The target was a bacterial HicB-like antitoxin of toxin-antitoxin system domain-containing protein.

Target sequence: MAEKSFIDRTQGGVYSLDMKVHSYTVQIEPVAEGGYWSRVPALSGCFSQGETIEETIANTKEAIELYLEGLAAEKEDIPEESDGVVSVRIPVSL

Starting antibody Fv, with the heavy and light chains each numbered sequentially: VH: EVQLQQSGTVLARPGASVKMSCEASGYTFTSYIMHWLKKRPGQGLEWIGTILPAAGETSYNQRFKGKAKLTAVTSTSTAYMELSSLTNEDSAVYYCTRLRGKKIPQSGLDYWGQGTTLTVSS VL: DIQMTQTTSSLSASLGDRVTISCRASQDVKNYLTWYQQKPDGTVKLLIYYADNLQSGVPSRFSGSGSGTDYSLTISNLEQEDVANYFCQQYFYIRTTFGGGTKLEIK

In silico complex, binder last:
Amino acid sequence: MAEKSFIDRTQGGVYSLDMKVHSYTVQIEPVAEGGYWSRVPALSGCFSQGETIEETIANTKEAIELYLEGLAAEKEDIPEESDGVVSVRIPVSL
Amino acid sequence: EVQLQQSGTVLARPGASVKMSCEASGYTFTSYIMHWLKKRPGQGLEWIGTILPAAGETSYNQRFKGKAKLTAVTSTSTAYMELSSLTNEDSAVYYCTRLRGKKIPQSGLDYWGQGTTLTVSS
Amino acid sequence: DIQMTQTTSSLSASLGDRVTISCRASQDVKNYLTWYQQKPDGTVKLLIYYADNLQSGVPSRFSGSGSGTDYSLTISNLEQEDVANYFCQQYFYIRTTFGGGTKLEIK
């Protein structure tokens, strides 16, 4: 179980003052053999998976956080989603 | 026993393409993310790209975009890498590897294929 | 990209010795660091992950230490089977990078 040391360190004294909150769309799809996988369209190469949708969401958040930490450490621009992005499903008949 | 069995040595001419394979056994192929790596003599390993076999989703090192193409066939538990427009710079040993963690692409690599040697000569 | 440097390319020691192999990152990698062993026959094993966690099945004479930019692999009680190339990897940043390796030989 690797989660305990990372989470414990991030809680122990991190100040979030003046930190920008980033929001990302996550796309989750079932895997034919069971479980789910995710991708983050704005963050190329940011994938995750889990046995349930809830686990996949949690794992994807962790993946995004590490992805962004790496970008910040490399002094790369953090990709942003456009404000006001709307996703819809439109039924059509052929 | 987890095993990644790679295809054999390839001799190729400049300008050709090659497709090498990595057959997985001893684990659920679609549960793990994979990296492909390049090793040239006297140089460290280079990351080529990543594939999520469950979905066929890929991510590439920019240096290898257009050079490498990663695919996976889940029915045979086999990952593939195609290298195109070969030059002498592509002569190397290529490894397929499995990520230790199932969850995210930032992970160590707990199982490695034996490597496929590619020699490109005129 | 994050550069991973192993300044010692080759190291010679005696059976039973304790050796330390160093790896330096060009910036803080937050302990997202792995050590590998590549035997002369080409096979590669993961030894240590997250800087100091011993991989299952790896002898306890192997240990990892360090933080920030400076990391070390220590091998105690050297055995003949430890003849190998040892290299590090940072997996903090999505573009993972590797050290150049340190070849360990037995006198």
């Amino acid at each position: 179980m690797a989660e305990k040391s990372f989470i414990d360190r991030t809680q122990g004294g991190v100040y979030s003052l003046d930190m920008k909150v980033h929001s990302y769309t996550v796309q989750i799809e079932p895997v034919a053999e069971g479980g789910y996988w995710s991708r983050v369209p704005a963050l190329s190469g940011c994938f995750s998976q889990g046995e349930t949708i809830e686990e996949t969401i949690a794992n994807t958040k962790e993946a995004i956080e590490l992805y962004l930490e790496g970008l910040a450490a490399e002094k790369e621009d953090i990709p942003e989603e456009s404000d006001g992005v709307v996703s819809v499903r439109i039924p059509v008949s052929l | 026993e987890v095993q990644l069995q790679q295809s054999g040595t390839v001799l190729a001419r400049p300008g050709a393409s090659v497709k090498m394979s990595c057959e997985a056994s001893g684990y659920t192929f679609t549960s793990y993310i994979m990296h492909w790596l390049k090793k040239r003599p006297g140089q460290g390993l280079e990351w080529i790209g990543t594939i999520l076999p469950a979905a066929g989703e890929t991510s590439y090192n920019q240096r290898f975009k257009g050079k490498a193409k990663l695919t996976a066939v889940t029915s045979t538990s086999t990952a593939y890498m195609e290298l195109s427009s070969l030059t002498n710079e592509d002569s190397a040993v290529y490894y397929c590897t499995r990520l230790r963690g199932k969850k995210i692409p930032q992970s160590g690599l707990d199982y490695w294929g034996q490597g496929t040697t590619l020699t490109v000569s005129s | 990209d994050i550069q991973m440097t192993q300044t010692t390319s080759s190291l010679s020691a005696s059976l039973g010795d304790r050796v330390t192999i160093s790896c330096r990152a060009s910036q803080d990698v937050k302990n997202y660091l792995t050590w590998y062993q590549q035997k002369p026959d080409g096979t590669v094993k993961l030894l240590i992950y997250y800087a100091d966690n011993l991989q299952s099945g790896v002898p306890s004479r192997f240990s990892g230490s360090g933080s920030g930019t400076d990391y070390s692999l220590t091998i105690s009680n050297l055995e003949q089977e430890d003849v190998a190339n040892y290299f590090c990897q940072q997996y903090f940043y999505i573009r993972t990078t590797f050290g150049g390796g340190t070849k360990l030989e037995i006198k």

All structures and binding effects described here were computed, and none was measured.

The first mutant carried heavy Glu57Trp, in CDR-H2. The glutamate had lain against target Trp37 and Phe47 and formed a salt bridge with Arg39. Compared with the starting design, the swap was predicted to enhance affinity, and the mutant became the incumbent, or running best. In a shifted pose, the tryptophan spread across target Glu29, Trp37, Ser38, Arg39 and Phe47. Covering these strands with a broad ring was probably worth more than an exposed salt bridge.

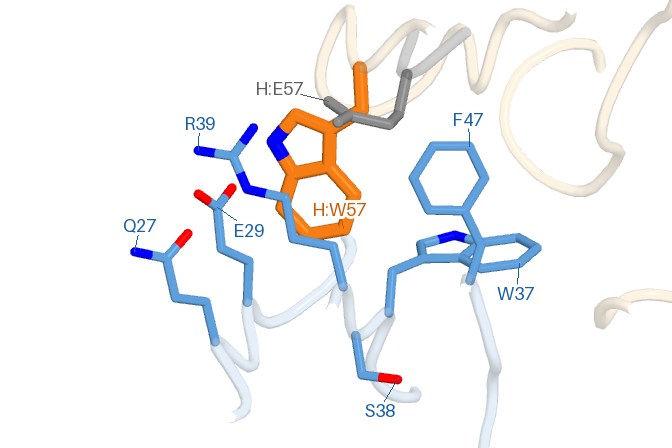
Heavy Glu57Trp, with the old side chain in gray, the new one in orange, and target residues including Glu29, Trp37, Arg39 and Phe47 in blue. These views use one predicted model apiece and draw its polar contacts as dashes; a bond that most other predictions lack is treated as absent in the text.

Heavy Leu52Tyr and heavy Ser59Arg were then combined. Leu52 had rested on target Trp37 and Phe47, while Ser59 had hydrogen-bonded to target Ser44 and the Gly45 backbone. Benchmarked against the incumbent, the mutant ranked far lower for predicted binding. It could not be placed reliably on the target, so its contacts were unknown. Either larger side chain might have crowded the interface.

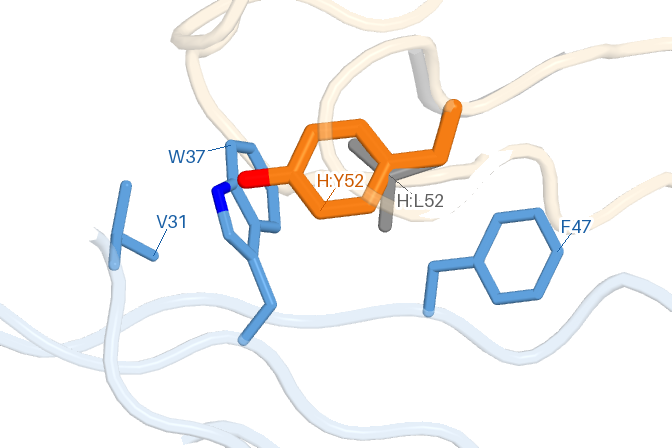
Heavy Leu52Tyr, laid onto the earlier design's pose, beside target Val31, Trp37 and Phe47.

In CDR-H3, heavy Lys103Ser replaced a lysine that touched target Ser48 and paired with Glu62. Predicted affinity roughly matched that of the incumbent, which was kept. The serine hydrogen-bonded to Ser48, and neighbouring heavy Lys102 gained a backbone hydrogen bond with target Gln49. These gains may have offset the lost salt bridge.

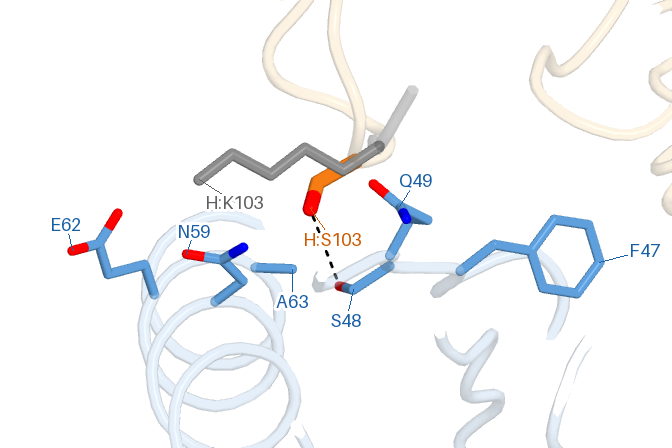
Heavy Lys103Ser with target Ser48, Gln49, Asn59 and Glu62.

Heavy Thr28Gly removed a CDR-H1 side chain that only grazed target Glu33. The swap was predicted to preserve affinity and was not adopted. Glycine made no lasting contact, and the threonine had presumably contributed too little to be missed.

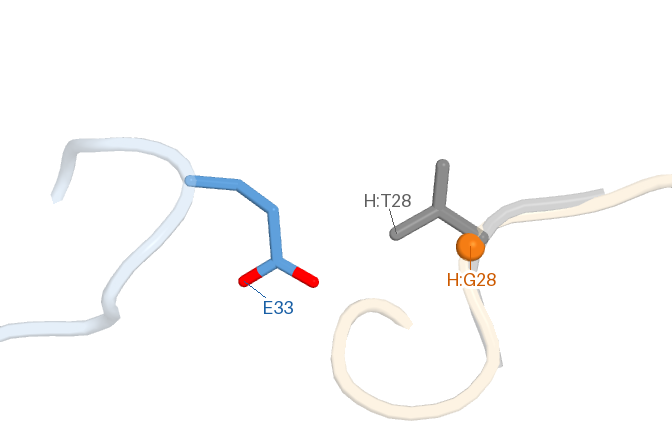
Heavy Thr28Gly near target Glu33.

Further along the same loop, heavy Ser31Trp replaced a serine that hydrogen-bonded to target Glu33. This mutant ranked higher for predicted binding and took over as the incumbent. The tryptophan lay against Glu33 and hydrogen-bonded to the backbone of target Gly34. Heavy Thr28 and Thr30 also settled against Glu33, and Thr30 gained a backbone hydrogen bond with target Trp37. An indole offers both a wide face and a hydrogen-bond donor, which probably helped seat CDR-H1 on this turn of the target.

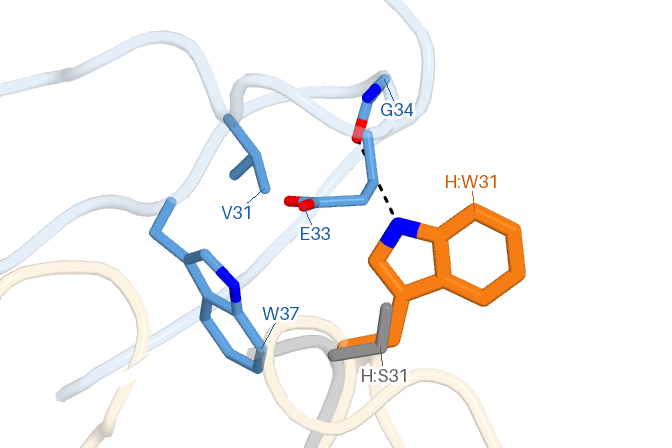
Heavy Ser31Trp with target Val31, Glu33, Gly34 and Trp37.

The next mutant joined heavy Leu52Phe to light Phe92Arg. The leucine had contacted target Trp37 and Phe47, and the CDR-L3 phenylalanine had covered Leu66, Glu69, Gly70 and Ala73 on the target's helix. Predicted affinity fell steeply, and the mutant was discarded. Heavy Phe52 still reached both aromatic residues, but heavy Ile33 lost target Trp37 and heavy Ala54 lost target Val31. The arginine merely brushed the helix, a plausible result of putting a flexible, charged chain on a largely nonpolar patch. The two swaps' shares of the loss could not be separated.

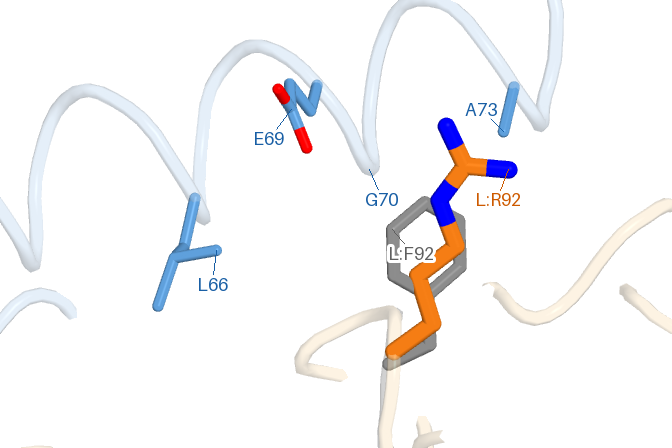
Light Phe92Arg with target Leu66, Glu69, Gly70 and Ala73.

Heavy Ser59Asn was paired with light Tyr93Ile. The serine had hydrogen-bonded to target Ser44, and the tyrosine had lain along target Gly70, Leu71, Glu74 and Glu76, hydrogen-bonding to the last. Together the swaps were predicted to leave affinity about unchanged, so the incumbent stood. The asparagine kept the Ser44 bond and touched target Gly45 and Phe47, while the isoleucine retained only Gly70 and Glu74. Either both swaps were tolerated or a gain at one masked a loss at the other.

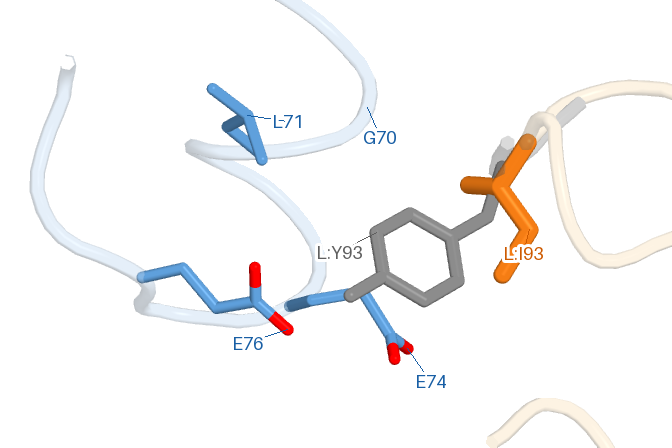
Light Tyr93Ile with target Gly70, Leu71, Glu74 and Glu76.

Another pair comprised heavy Gln106Glu and light Tyr93His. The CDR-H3 glutamine had touched target Leu66, and the tyrosine again spanned the helix end and bonded to target Glu76. Benchmarked against the incumbent, the mutant ranked higher for predicted binding, and both swaps were carried forward. The histidine kept Gly70, Glu74 and the Glu76 hydrogen bond, whereas the new glutamate had no persistent partner. Elsewhere, heavy Thr50 reached target Phe47, heavy Lys103 bonded to target Asn59, and light Asp1 lost a like-charge approach to target Glu74, although some CDR-H3 contacts lapsed. The gain may have come from this resettling, and neither swap could be credited alone.

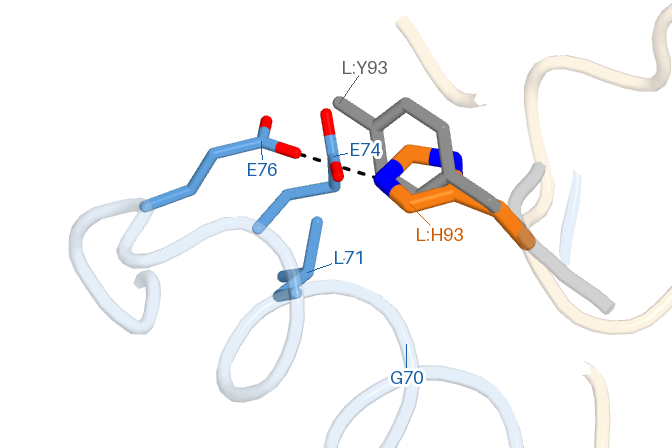
Light Tyr93His with target Gly70, Leu71, Glu74 and Glu76.

In CDR-L1, light Tyr32Val shortened a residue that leaned on target Leu66. Computed affinity was about level with that of the incumbent, which remained. The valine fell out of contact, while heavy Lys102 gained a salt bridge with target Glu55. The tyrosine seemed dispensable, perhaps because light Phe92 also covered Leu66.

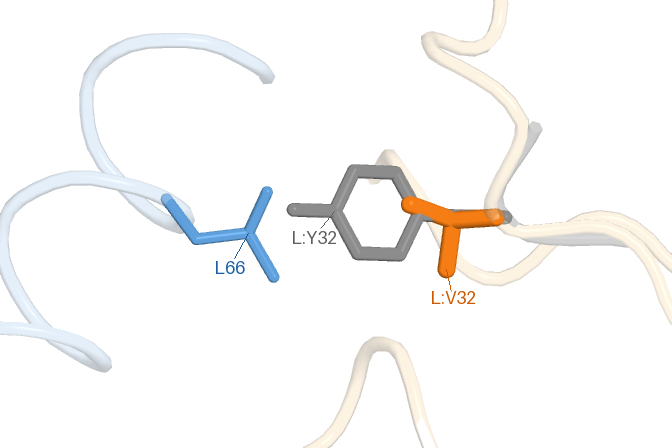
Light Tyr32Val beside target Leu66.

Light Arg95Thr replaced the CDR-L3 arginine that formed a salt bridge with target Glu76. The swap was predicted to preserve affinity and was not retained. The threonine found no stable partner, which suggested that the ion pair added little, as is common where water competes for the charges.

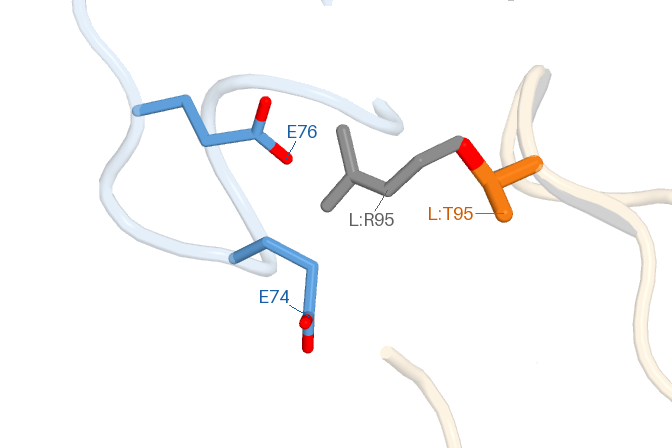
Light Arg95Thr near target Glu74 and Glu76.

Heavy Ile33Phe altered a CDR-H1 residue seated on target Trp37 and Phe47. The mutant ranked below the incumbent for predicted binding and was dropped. The phenylalanine touched the same residues, but heavy Thr30 lost its packing against target Glu33 and its backbone bond with Trp37, and heavy Thr50 left Phe47. The larger ring probably displaced its neighbours from a surface that isoleucine already fitted.

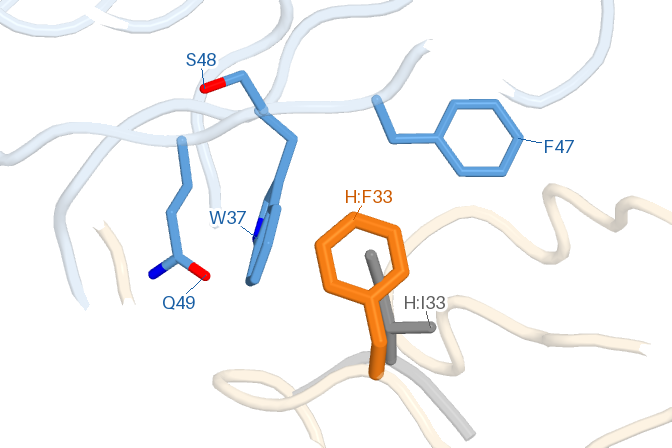
Heavy Ile33Phe with target Trp37, Phe47, Ser48 and Gln49.

Heavy Thr30Trp replaced a threonine that lay against target Glu33, hydrogen-bonded to it, and made a backbone hydrogen bond with target Trp37. Predicted affinity decreased, leaving the incumbent in place. The tryptophan still touched Glu33 but made neither bond, and heavy Trp31 lost its bond to target Gly34. A second bulky ring appeared to disrupt the polar network holding this loop to the target.

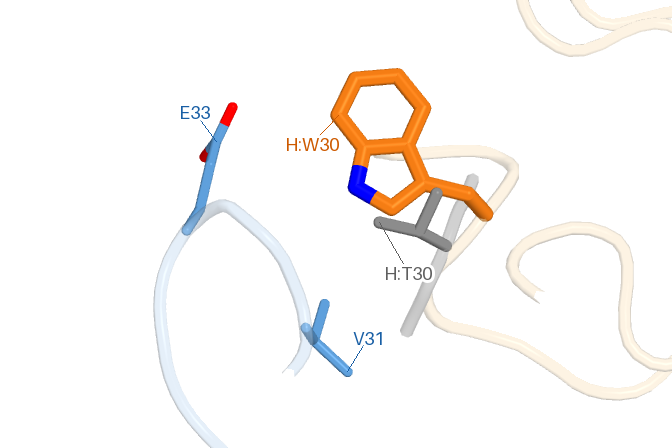
Heavy Thr30Trp with target Val31 and Glu33.

Light Tyr32His revisited the tyrosine resting on target Leu66. The swap was predicted to leave affinity essentially unaltered and was set aside. The histidine kept the Leu66 contact. Since valine had done as well without it, the position seemed to matter little.

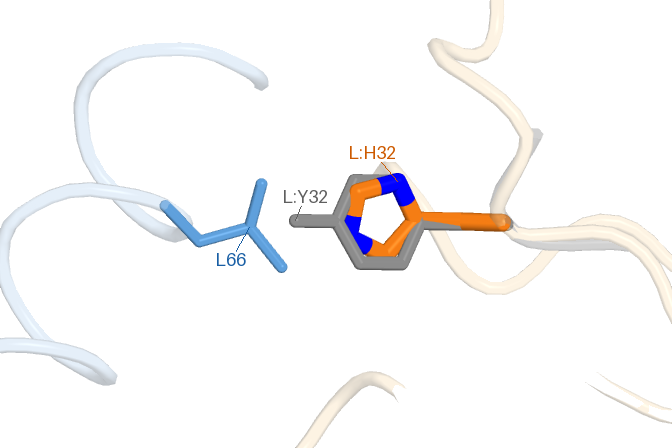
Light Tyr32His beside target Leu66.

Heavy Leu52Trp, made on its own, enlarged the leucine that contacted target Trp37 and Phe47. The mutant ranked lower than the incumbent for predicted binding and was rejected. The tryptophan reached only Trp37, while heavy Ala54 lost target Val31 and heavy Thr30 lost its backbone bond with Trp37. The site was probably too confined for an aromatic ring. That reading also fitted the tyrosine and phenylalanine mutants, although each had carried a second swap.

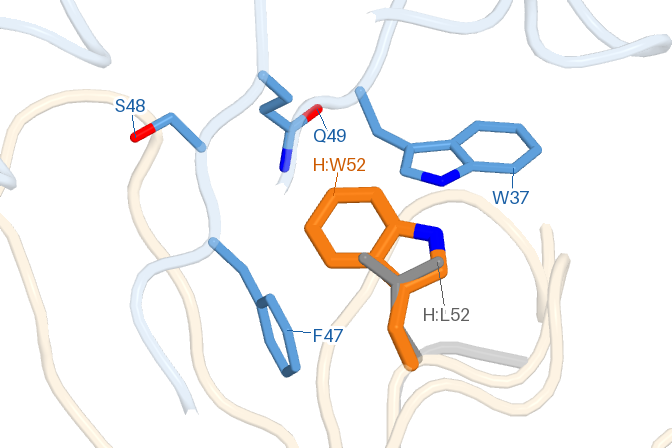
Heavy Leu52Trp with target Trp37, Phe47, Ser48 and Gln49.

Heavy Ser59Leu removed the hydroxyl from a residue that hydrogen-bonded to target Ser44 and the Gly45 backbone. Predicted affinity approximately matched the incumbent's, and serine was kept. The leucine nestled against the same loop residues, so nonpolar contact apparently substituted for the hydrogen bonds. Asparagine had likewise been accommodated here, while the effect of arginine remained unresolved.

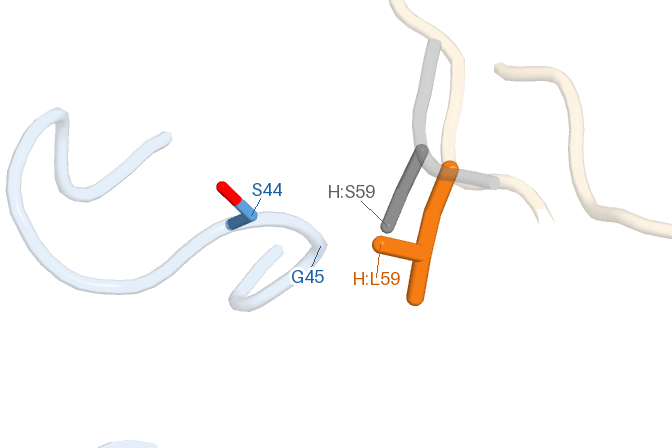
Heavy Ser59Leu with target Ser44 and Gly45.

Light Gln27His was combined with light Arg95Tyr. The CDR-L1 glutamine had touched target Ala73 and hydrogen-bonded to Glu74, and the arginine had paired with target Glu76. The two swaps were predicted to preserve affinity, and neither was adopted. The histidine kept only Ala73, and the tyrosine did not engage the target consistently. As with threonine at light position 95, polar links to this acidic edge appeared expendable.

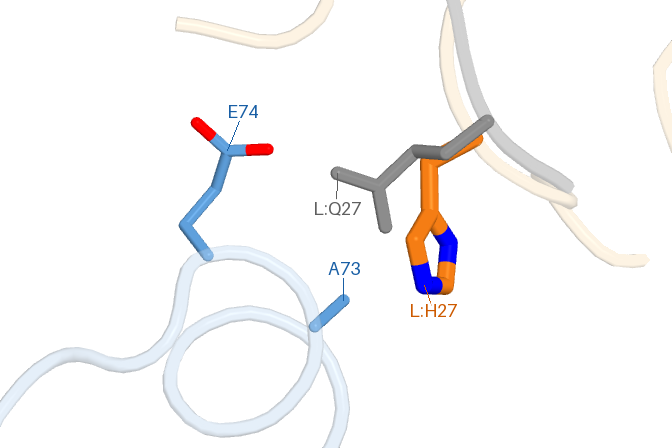
Light Gln27His with target Ala73 and Glu74.

Heavy Trp31Ser and heavy Trp57Glu together restored the starting residues at those positions. Trp31 had engaged target Glu33 and Gly34, and Trp57 had covered target Glu29, Trp37, Ser38, Arg39 and Phe47. Benchmarked against the incumbent, the mutant ranked lower for predicted binding, so the tryptophans stayed. The serine only skimmed the target, and the glutamate regained the Arg39 salt bridge but otherwise touched just Phe47. The loss of covered surface was the likely cause, consistent with each tryptophan's earlier individual gain.

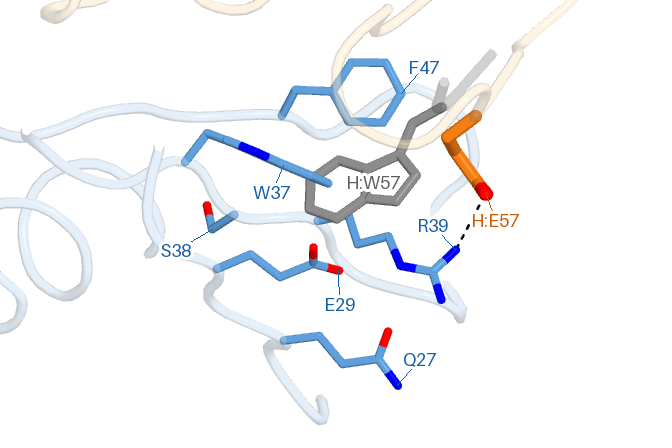
Heavy Trp57Glu with target Glu29, Trp37, Ser38, Arg39 and Phe47.

The best design overall carried heavy Ser31Trp, Glu57Trp and Gln106Glu with light Tyr93His. It ranked far above the starting design for predicted binding, and its interface was modelled with confidence.

Final sequences: VH: EVQLQQSGTVLARPGASVKMSCEASGYTFTWYIMHWLKKRPGQGLEWIGTILPAAGWTSYNQRFKGKAKLTAVTSTSTAYMELSSLTNEDSAVYYCTRLRGKKIPESGLDYWGQGTTLTVSS VL: DIQMTQTTSSLSASLGDRVTISCRASQDVKNYLTWYQQKPDGTVKLLIYYADNLQSGVPSRFSGSGSGTDYSLTISNLEQEDVANYFCQQYFHIRTTFGGGTKLEIK

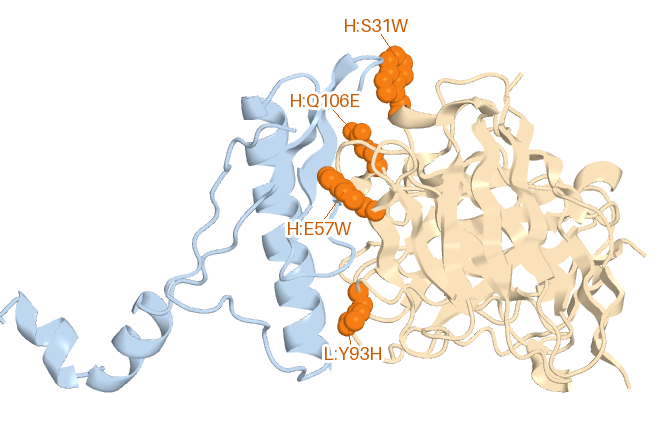
The final complex, with the target in pale blue, the binder in pale orange, and side chains that differ from the start as orange spheres.

Taken together, the predictions favored close coverage of the target's strands around Trp37 and Phe47. Tryptophan suited heavy position 57, where it extended to target Glu29 and Arg39, and heavy position 31, against target Glu33 and Gly34. Heavy positions 33 and 52 were best left as the aliphatic isoleucine and leucine, and heavy position 30 as a small, hydrogen-bonding threonine. On the target's helix, the predictions supported keeping light Phe92 over Leu66 to Ala73, and light His93 together with heavy Glu106, though both preferences rested on paired swaps.

Heavy positions 28, 59 and 103 and light positions 27, 32 and 95 accepted at least some replacements with little predicted change, and no salt bridge that was swapped away proved essential. The changes to avoid were aromatic rings at heavy positions 33 and 52, tryptophan at heavy position 30 and, less certainly, arginine at light position 92 or heavy position 59. Added bulk was favored where it reached more of the target, and disfavored where it loosened neighbouring contacts.